Scientist: The target is a bacterial GIY-YIG domain-containing protein, with this sequence: MASLKDIDNLVLRFSLEYRRAELPPIRRSEIYSLFSDKSIVPNAKLYWPETWPNSGERGVYAIFSRGKVLYIGKASLQDLGYRVGSYFMYSPDRKSAIPKSGHTWSQQPTSIVTWAVPKELFFEASALEEFLIFNLNSQLPDNTVGKAT

The starting design is an 82-residue minibinder: MEELIREALKAIEELKEELVEKYVREEGVPEEDVRARYLYYVVNDPEVDESYIVAVIKVGDRISSYTIYLDEEEGRIRVERN

The predicted pose of the binder on its target:
């Protein structure tokens, strides 16, 4: 399974290989924990129910379970906050964000990171998402339909 | 931590200079014609209490990446080519 390091490496590679040097950089958020308890996700700087990371921006998001990426998606025509928020609801005790009913994840989601592209370049979200999924392929258990383990 | 990050950024710059020198030698072009850039993220690992830098360096059409581990306990960095 891929890690945050693997994604960051690919985002930087995408930026250096395909983006003009003059463009605003792709901004990576702090790690956002899906738990209010600050001890559950190491090195998180944002916590449920704080505002989703880069919520008003366009870009790519990754959903993790204990430091391993489950899923990568994009927000090109909608804000990142809207897209990320569409996956989760309050837990009964309101101390965490849990998957909405009917959503199946291979492991419990624990954290989120987002990468923001410039709003005027919203289409980069689609390109970056495709680049990440292509290069990570089998390391994204919840992006790959019908993949054998 | 900020001192280790500063040390790591210096190491990236030195790596870039080495890569430019190699490119000049291998491609036979003037150094002033070589374009070289790098980008990095400081990565706080969400699985363990560990921090490192991921750096990617492009020299001409060549691209390479590095992980720079920030060992606060030892006060040292360790550079690993990916």
């Amino acid at each position: 399974m891929a890690s945050l390091k693997d994604i960051d490496n690919l985002v930087l590679r995408f930026s250096l290989e395909y983006r003009r040097a003059e463009l605003p950089p792709i901004r990576r958020s702090e790690i956002y924990s899906l738990f209010s308890d600050k001890s559950i996700v190491p090195n998180a700087k944002l916590y449920w129910p704080e505002t989703w990371p880069n919520s008003g921006e366009r870009g790519v998001y990754a959903i993790f379970s204990r430091g391993k990426v489950l899923y990568i998606g994009k927000a090109s025509l909608q804000d990142l906050g809207y897209r990320v928020g569409s996956y989760f609801m309050y837990s009964p005790d309101r101390k965490s964000a849990i998957p909405k009913s009917g959503h199946t994840w291979s492991q419990q989601p624990t954290s989120i990171v987002t990468w923001a592209v410039p709003k005027e370049l919203f289409f980069e979200a689609s390109a970056l998402e495709e680049f990440l999924i292509f290069n990570l392929n089998s390391q994204l258990p919840d992006n790959t339909v019908g993949k054998a383990t | 931590m900020e001192e280790l990050i500063r040390e790591a950024l210096k190491a990236i710059e030195e790596l870039k200079e080495e890569l430019v020198e190699k490119y000049v030698r291998e491609e036979g072009v003037p150094e002033e014609d070589v374009r070289a850039r790098y980008l990095y993220y400081v990565v706080n690992d969400p699985e363990v209490d560990e921090s490192y830098i991921v750096a990617v360096i492009k020299v001409g059409d060549r691209i390479s990446s590095y992980t720079i581990y920030l060992d606060e306990e030892e006060g040292r960095i360790r550079v690993e080519r990916n």

Where does it sit?

Colleague: Every structure and outcome here comes from prediction, with no measurement behind it. The binder lays three strands across a target helix bearing K5, D8, N9, L12, R13 and L16. Binder L39, V54 and V56 cover the helix's exposed leucines, while binder Y41 nestles among target D8, V11, L12, R28 and W115 and hydrogen-bonds to the backbone of I26. A binder loop carrying P46 and E47 reaches target I31, G67 and K68.

Scientist: Let's compare each mutant with the parent sequence, meaning the best design so far. What does V48I+E72P do?

Colleague: It ranks better and becomes the parent sequence. Both mutations lie in binder loops. Residue 48 goes from grazing target N43 to grazing G67, and residue 72 has no lasting contact either way. Nearby, binder E47 trades a salt bridge with target K68 for a hydrogen bond to G67's backbone, and binder D45 and P46 gain packing on target I31 and A44, respectively. The loop may simply be better seated.

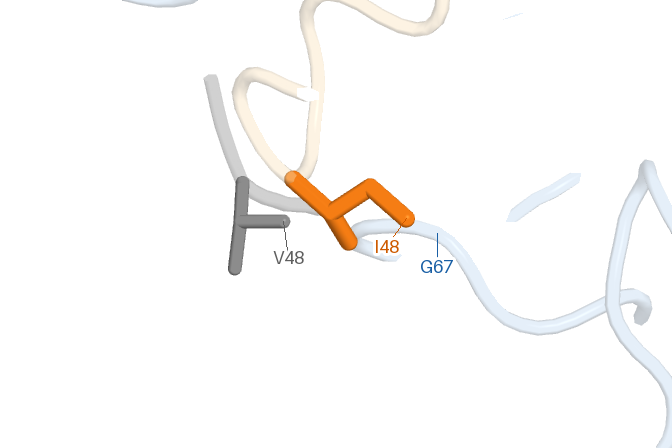
V48I beside target G67, with the old side chain gray, the new one orange and target residues blue. Each close-up shows one of several predicted models, with close polar atoms joined by dashes; the text counts only contacts that most of the models share.

Scientist: And Y41L+I57V+S65Y?

Colleague: Predicted binding is much weaker, with no reliable placement on the target. Leucine lacks the ring and hydroxyl of binder Y41, and tyrosine is bulky where binder S65 hydrogen-bonded to target N9. Either could matter more than trimming I57, which only brushed target L16.

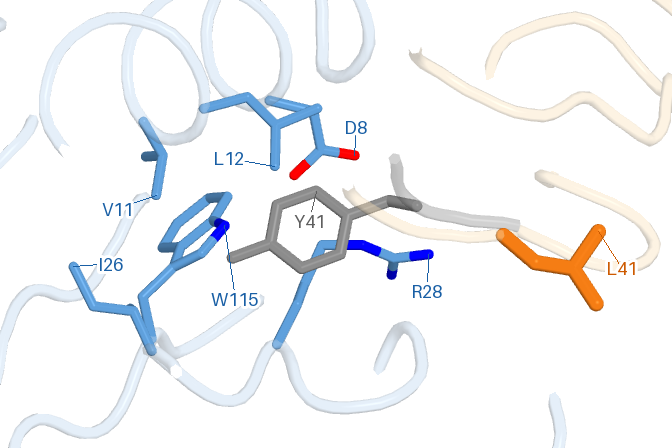
Y41L overlaid on the parent's pose, among target D8, V11, L12, I26, R28 and W115.

Scientist: What happens with E47Y+Y52W?

Colleague: That ranks far worse. In the parent, binder E47 hydrogen-bonds to target T110, S111 and the backbone of R66 and G67, while Y52, on the second strand, rests against target K5. Neither larger replacement keeps a stable contact, which suggests the rings fit poorly.

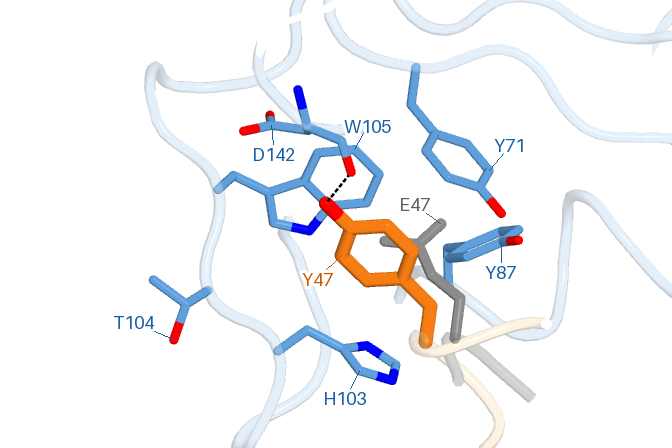
E47Y with the parent overlaid on the mutant's pose, near target Y71, Y87, H103 and W105.

Scientist: How about E47R+Y52F at those positions?

Colleague: Predicted binding is much weaker here too. Binder F52 still touches target K5. Binder R47 lies against target R66 and G67, but loses the glutamate's hydrogen bonds and brings positive charge close to target K68, so repulsion is a plausible contributor.

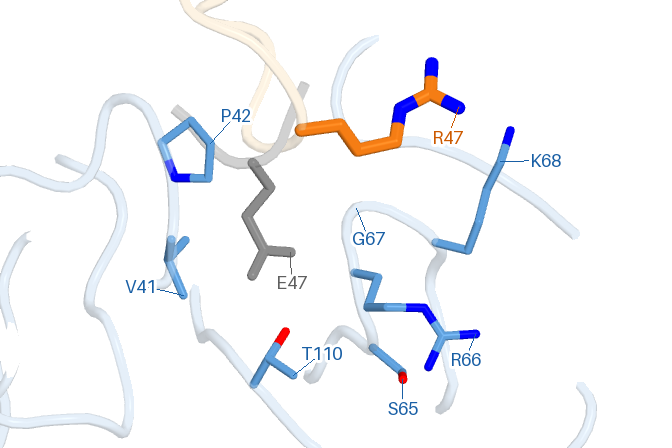
R47 from E47R near target R66, G67, K68 and T110.

Scientist: Where does Y41F+P46I land?

Colleague: It ranks worse. Binder F41 keeps most of the ring packing but loses target W115 and, lacking a hydroxyl, the bond to I26. Binder I46 shifts toward target L4 and F64, and neighboring E47 loses hydrogen bonds to target G67 and T110. Both the hydroxyl and proline's rigidity may be useful.

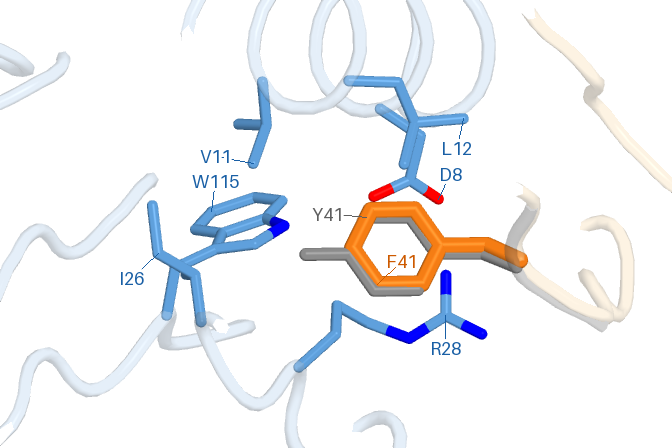
Y41F among target D8, V11, L12, I26, R28 and W115.

Scientist: What of L39F+Y69Q?

Colleague: The ranking is far worse, and the complex is too uncertain to interpret. Binder L39 lay against target S15 and L16, where a ring might crowd the helix. Binder Y69, on the third strand, hydrogen-bonded to target K5, which a shorter glutamine may not reach.

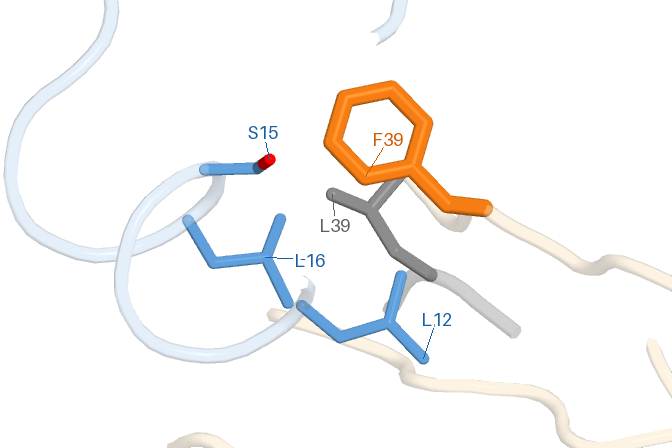
L39F beside target L12, S15 and L16.

Scientist: Take V43Y+V56I.

Colleague: Much weaker binding is predicted, without a dependable pose. Binder V43 lightly touched target L4, D8 and R28, and V56 sat on target L12 and L16. Both mutations add bulk between sheet and helix, where room may be scarce.

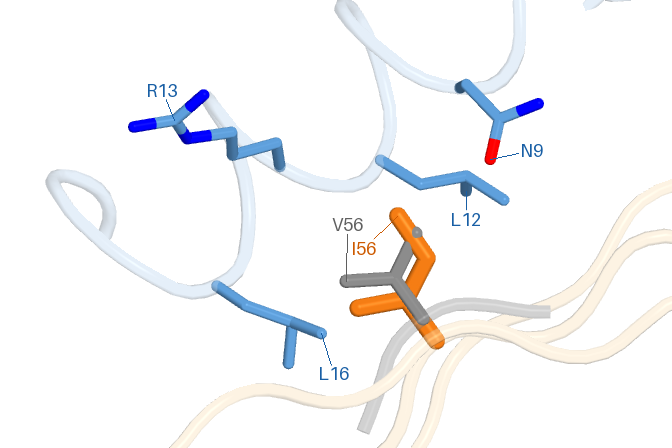
V56I facing target N9, L12, R13 and L16.

Scientist: What comes of Y38V+D45I?

Colleague: This mutant ranks far worse. On the binder's first strand, residue 38 loses a faint contact with target L16, and residue 45 moves from target I31 to N43. Binder P46 also loses target I31, V41 and N43, so the added hydrophobicity seems to accompany a displaced loop.

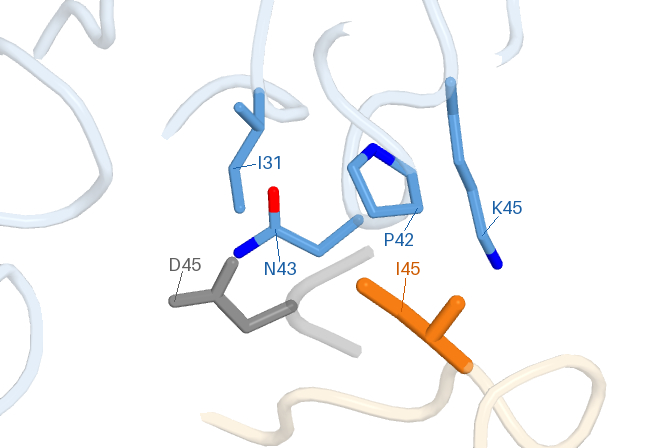
D45I with the parent overlaid on the mutant's pose, near target I31, P42, N43 and K45.

Scientist: And I48V+K58V?

Colleague: Far worse in rank, with no convincing arrangement of the chains. Position 48 merely reverts to its starting valine, so I suspect binder K58, whose long side chain lay along target L16. Valine has much less reach, though the pairing leaves the cause open.

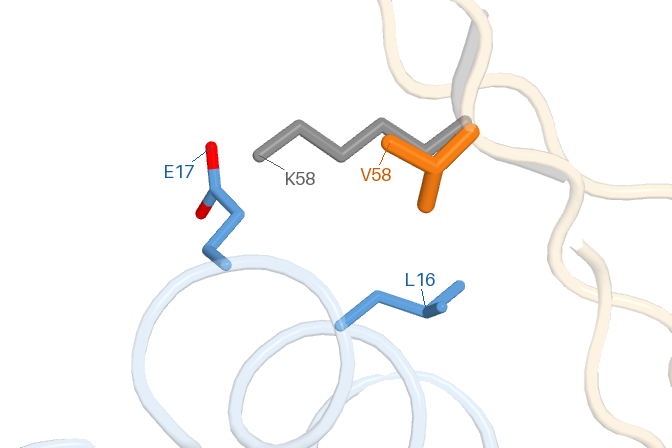
K58V overlaid on the parent's pose, beside target L16 and E17.

Scientist: How does D49A+Y52K fare?

Colleague: Its predicted binding is much weaker, and its position is unresolved. Binder D49 had no persistent contact, but K52 replaces a ring lying on target K5 with a like charge. Removing the aspartate makes that stretch of the binder more positive still, which could add repulsion.

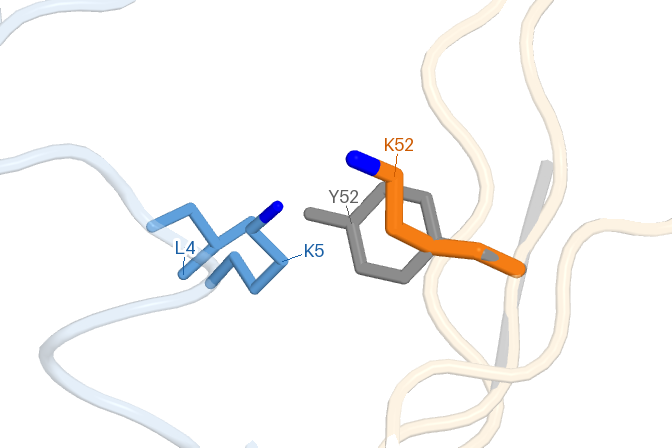
Y52K overlaid on the parent's pose, near target L4 and K5.

Scientist: What about D61N+I63L?

Colleague: Predicted binding is stronger, and both mutations carry forward. Binder residue 61, in a loop, stays clear of the target. On the third strand, L63 keeps isoleucine's contacts with target R13 and E17 and adds L16, while binder V56 now packs against target R13 and binder S65 hydrogen-bonds to it. Leucine branches farther from the backbone and may fit the helix better, though D61N could contribute.

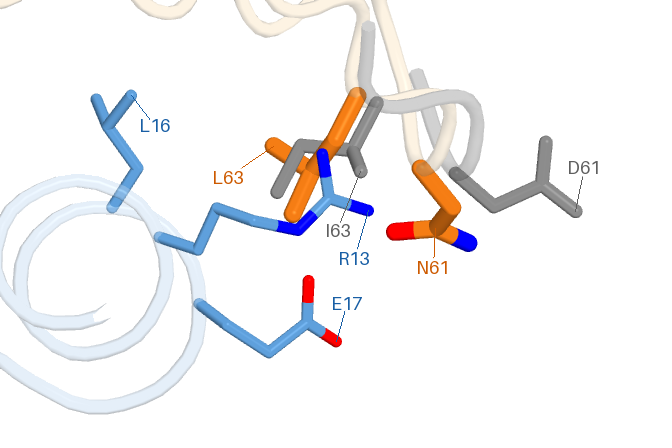
I63L and D61N, shown with target R13, L16 and E17.

Scientist: Then D45E+A55V?

Colleague: It ranks far worse than the new parent and finds no trustworthy pose. Binder D45 touched target I31, and A55, on the second strand, skimmed target L12. Each grows only a little, and those contacts don't explain so large a drop.

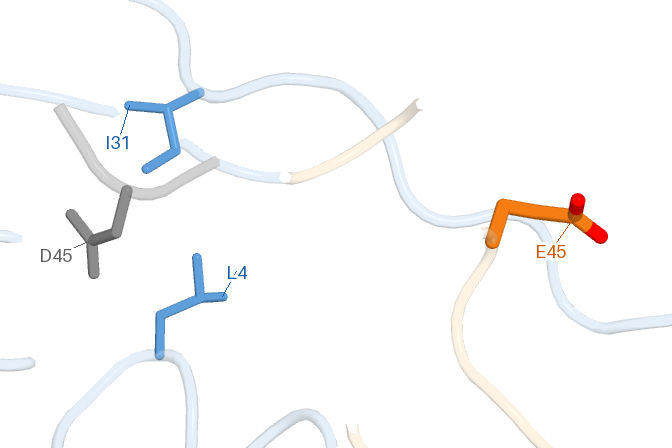
D45E overlaid on the parent's pose, near target L4 and I31.

Scientist: What does L19N+R35P give?

Colleague: The ranking is essentially unchanged, so the parent stays. Binder residue 19 is in the first helix and 35 is in a loop, and neither engages the target steadily before or after.

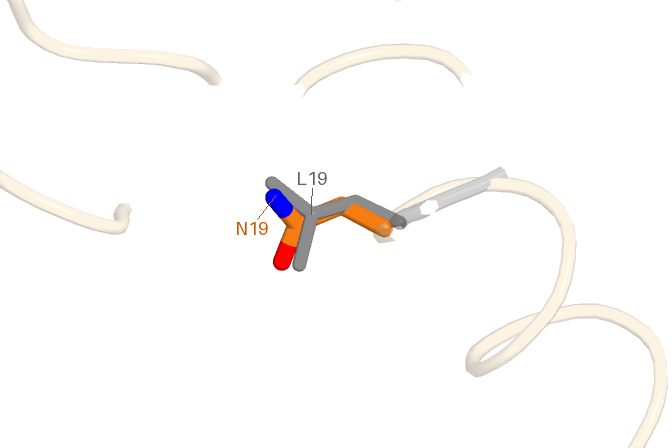
L19N, with no target residue close enough to draw.

Scientist: And R37I+Y41W?

Colleague: Predicted binding becomes much weaker, with no credible docking. Binder R37 stretched across target L16 and A21, a span isoleucine may not cover. Tryptophan at binder position 41 is bulkier than tyrosine and has no hydroxyl to offer target I26.

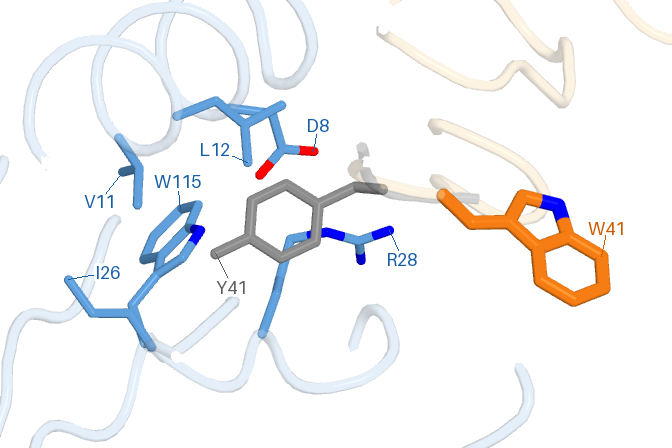
Y41W overlaid on the parent's pose, among target D8, V11, L12, I26, R28 and W115.

Scientist: How does L39G+E47D+I57S compare?

Colleague: It comes out far worse, and its placement is uncertain. Glycine removes the binder side chain covering target S15 and L16, and aspartate may be too short for E47's bonds to target T110 and S111. Glycine and serine could also destabilize the binder's strands.

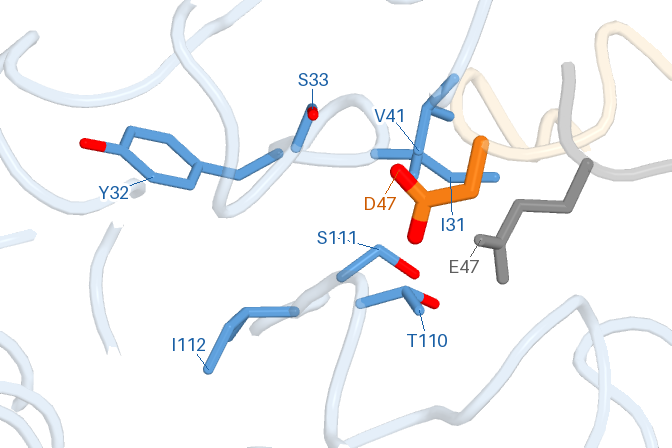
E47D overlaid on the parent's pose, near target I31, V41, T110 and S111.

Scientist: What happens with E47L+L63M?

Colleague: It ranks about level with the parent, which is retained. Binder L47 exchanges hydrogen bonds for packing against target I31 and F64, while still touching R66 and G67. Binder M63 loses target L16, and binder K58 gains a salt bridge with target E17. Gains and losses may cancel, but position 47 apparently needn't be acidic.

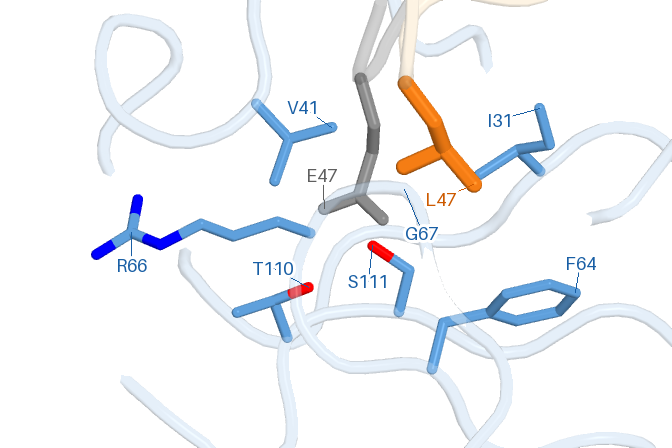
E47L among target I31, V41, F64, R66, G67, T110 and S111.

Scientist: And V43L+I57W+Y69N?

Colleague: The prediction is for much weaker binding, with no settled pose. Binder positions 43 and 57 had only glancing contacts, with target L4, D8 and R28 and with L16, respectively, and both get bigger. Binder N69 may fall short of target K5. Their effects can't be separated.

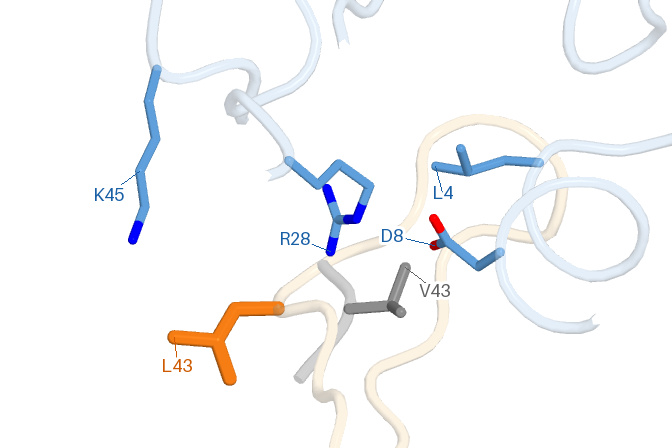
V43L overlaid on the parent's pose, near target L4, D8, R28 and K45.

Scientist: Where does Y41S+L63G rank?

Colleague: Far worse. Binder S41 touches target L12 and hydrogen-bonds to R28, but gives up D8, V11 and the bond to I26. Binder G63 loses its hold on target R13, L16 and E17. Shrinking both side chains probably leaves too much of the helix uncovered.

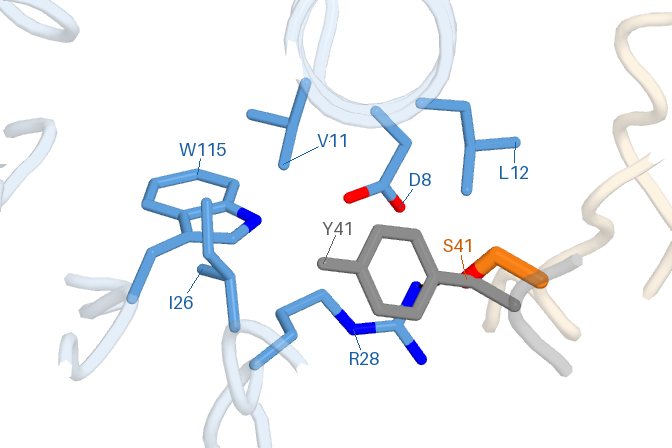
Y41S among target D8, V11, L12, I26, R28 and W115.

Scientist: What does N44S+S51N+T67I do?

Colleague: It ranks better and is kept. Binder residue 44 gives up a hydrogen bond to target N43's backbone and just grazes I31, while 51 makes no regular contact. Binder I67 packs against target K5 as threonine did, and may better suit the lysine's hydrocarbon stem. Binder E50 gains a salt bridge to that lysine, Y69 switches from hydrogen bonding to packing against it, and V54 lets go of it. This rearrangement may explain the gain, though no single mutation can be credited.

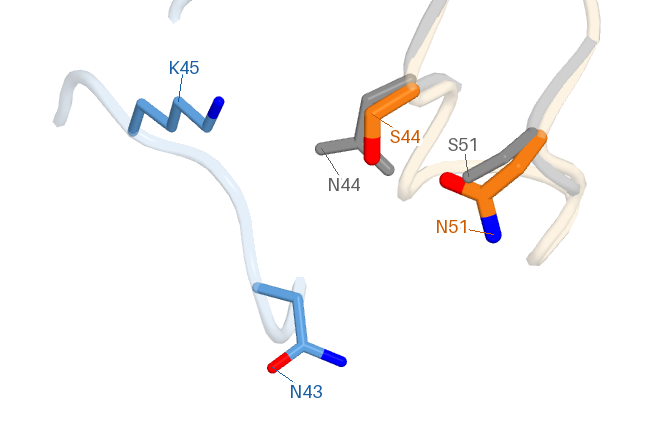
N44S and S51N, shown with target N43 and K45.

Scientist: Which design is best overall?

Colleague: That one, combining N44S+V48I+S51N+D61N+I63L+T67I+E72P. It ranks far better than the start, and its interface is confidently predicted.

Its sequence is: MEELIREALKAIEELKEELVEKYVREEGVPEEDVRARYLYYVVSDPEIDENYIVAVIKVGNRLSSYIIYLDPEEGRIRVERN

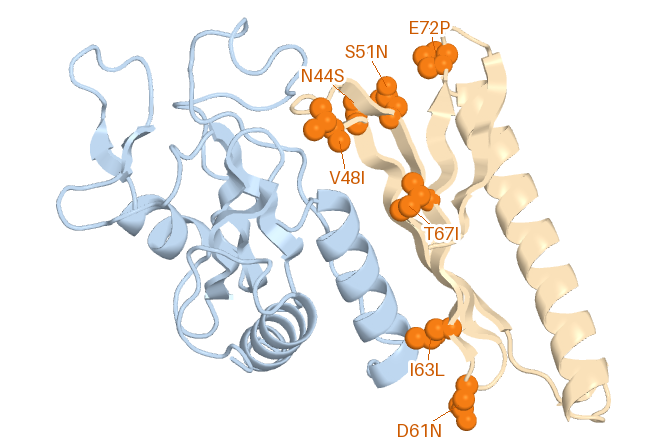
The final complex, with the target pale blue, the binder pale orange and side chains that differ from the start as orange spheres.

Scientist: So what does this target want from a binder?

Colleague: The predictions favor a sheet closely fitted to the target helix, with the caution that mutations always came in groups. Binder L39, V54, V56 and L63 supply modest hydrophobic side chains around target L12 and L16, flanked by the long R37 and K58. Tyrosine is preferred at binder position 41, packing with its ring and bonding to target I26 with its hydroxyl. Binder S65 offers a small polar partner to target N9 and R13.

Around target K5, the favored arrangement is packing from binder Y52, I67 and Y69, with negative charge from E50. In the binder loop, D45 and P46 rest on target I31, and position 47 suits a hydrogen-bonding glutamate or possibly a packing leucine.

The predictions discourage positive charge facing target K5 or K68, extra bulk beneath the sheet, and cutting the binder's side chains at 39, 41 or 63 down to glycine or serine.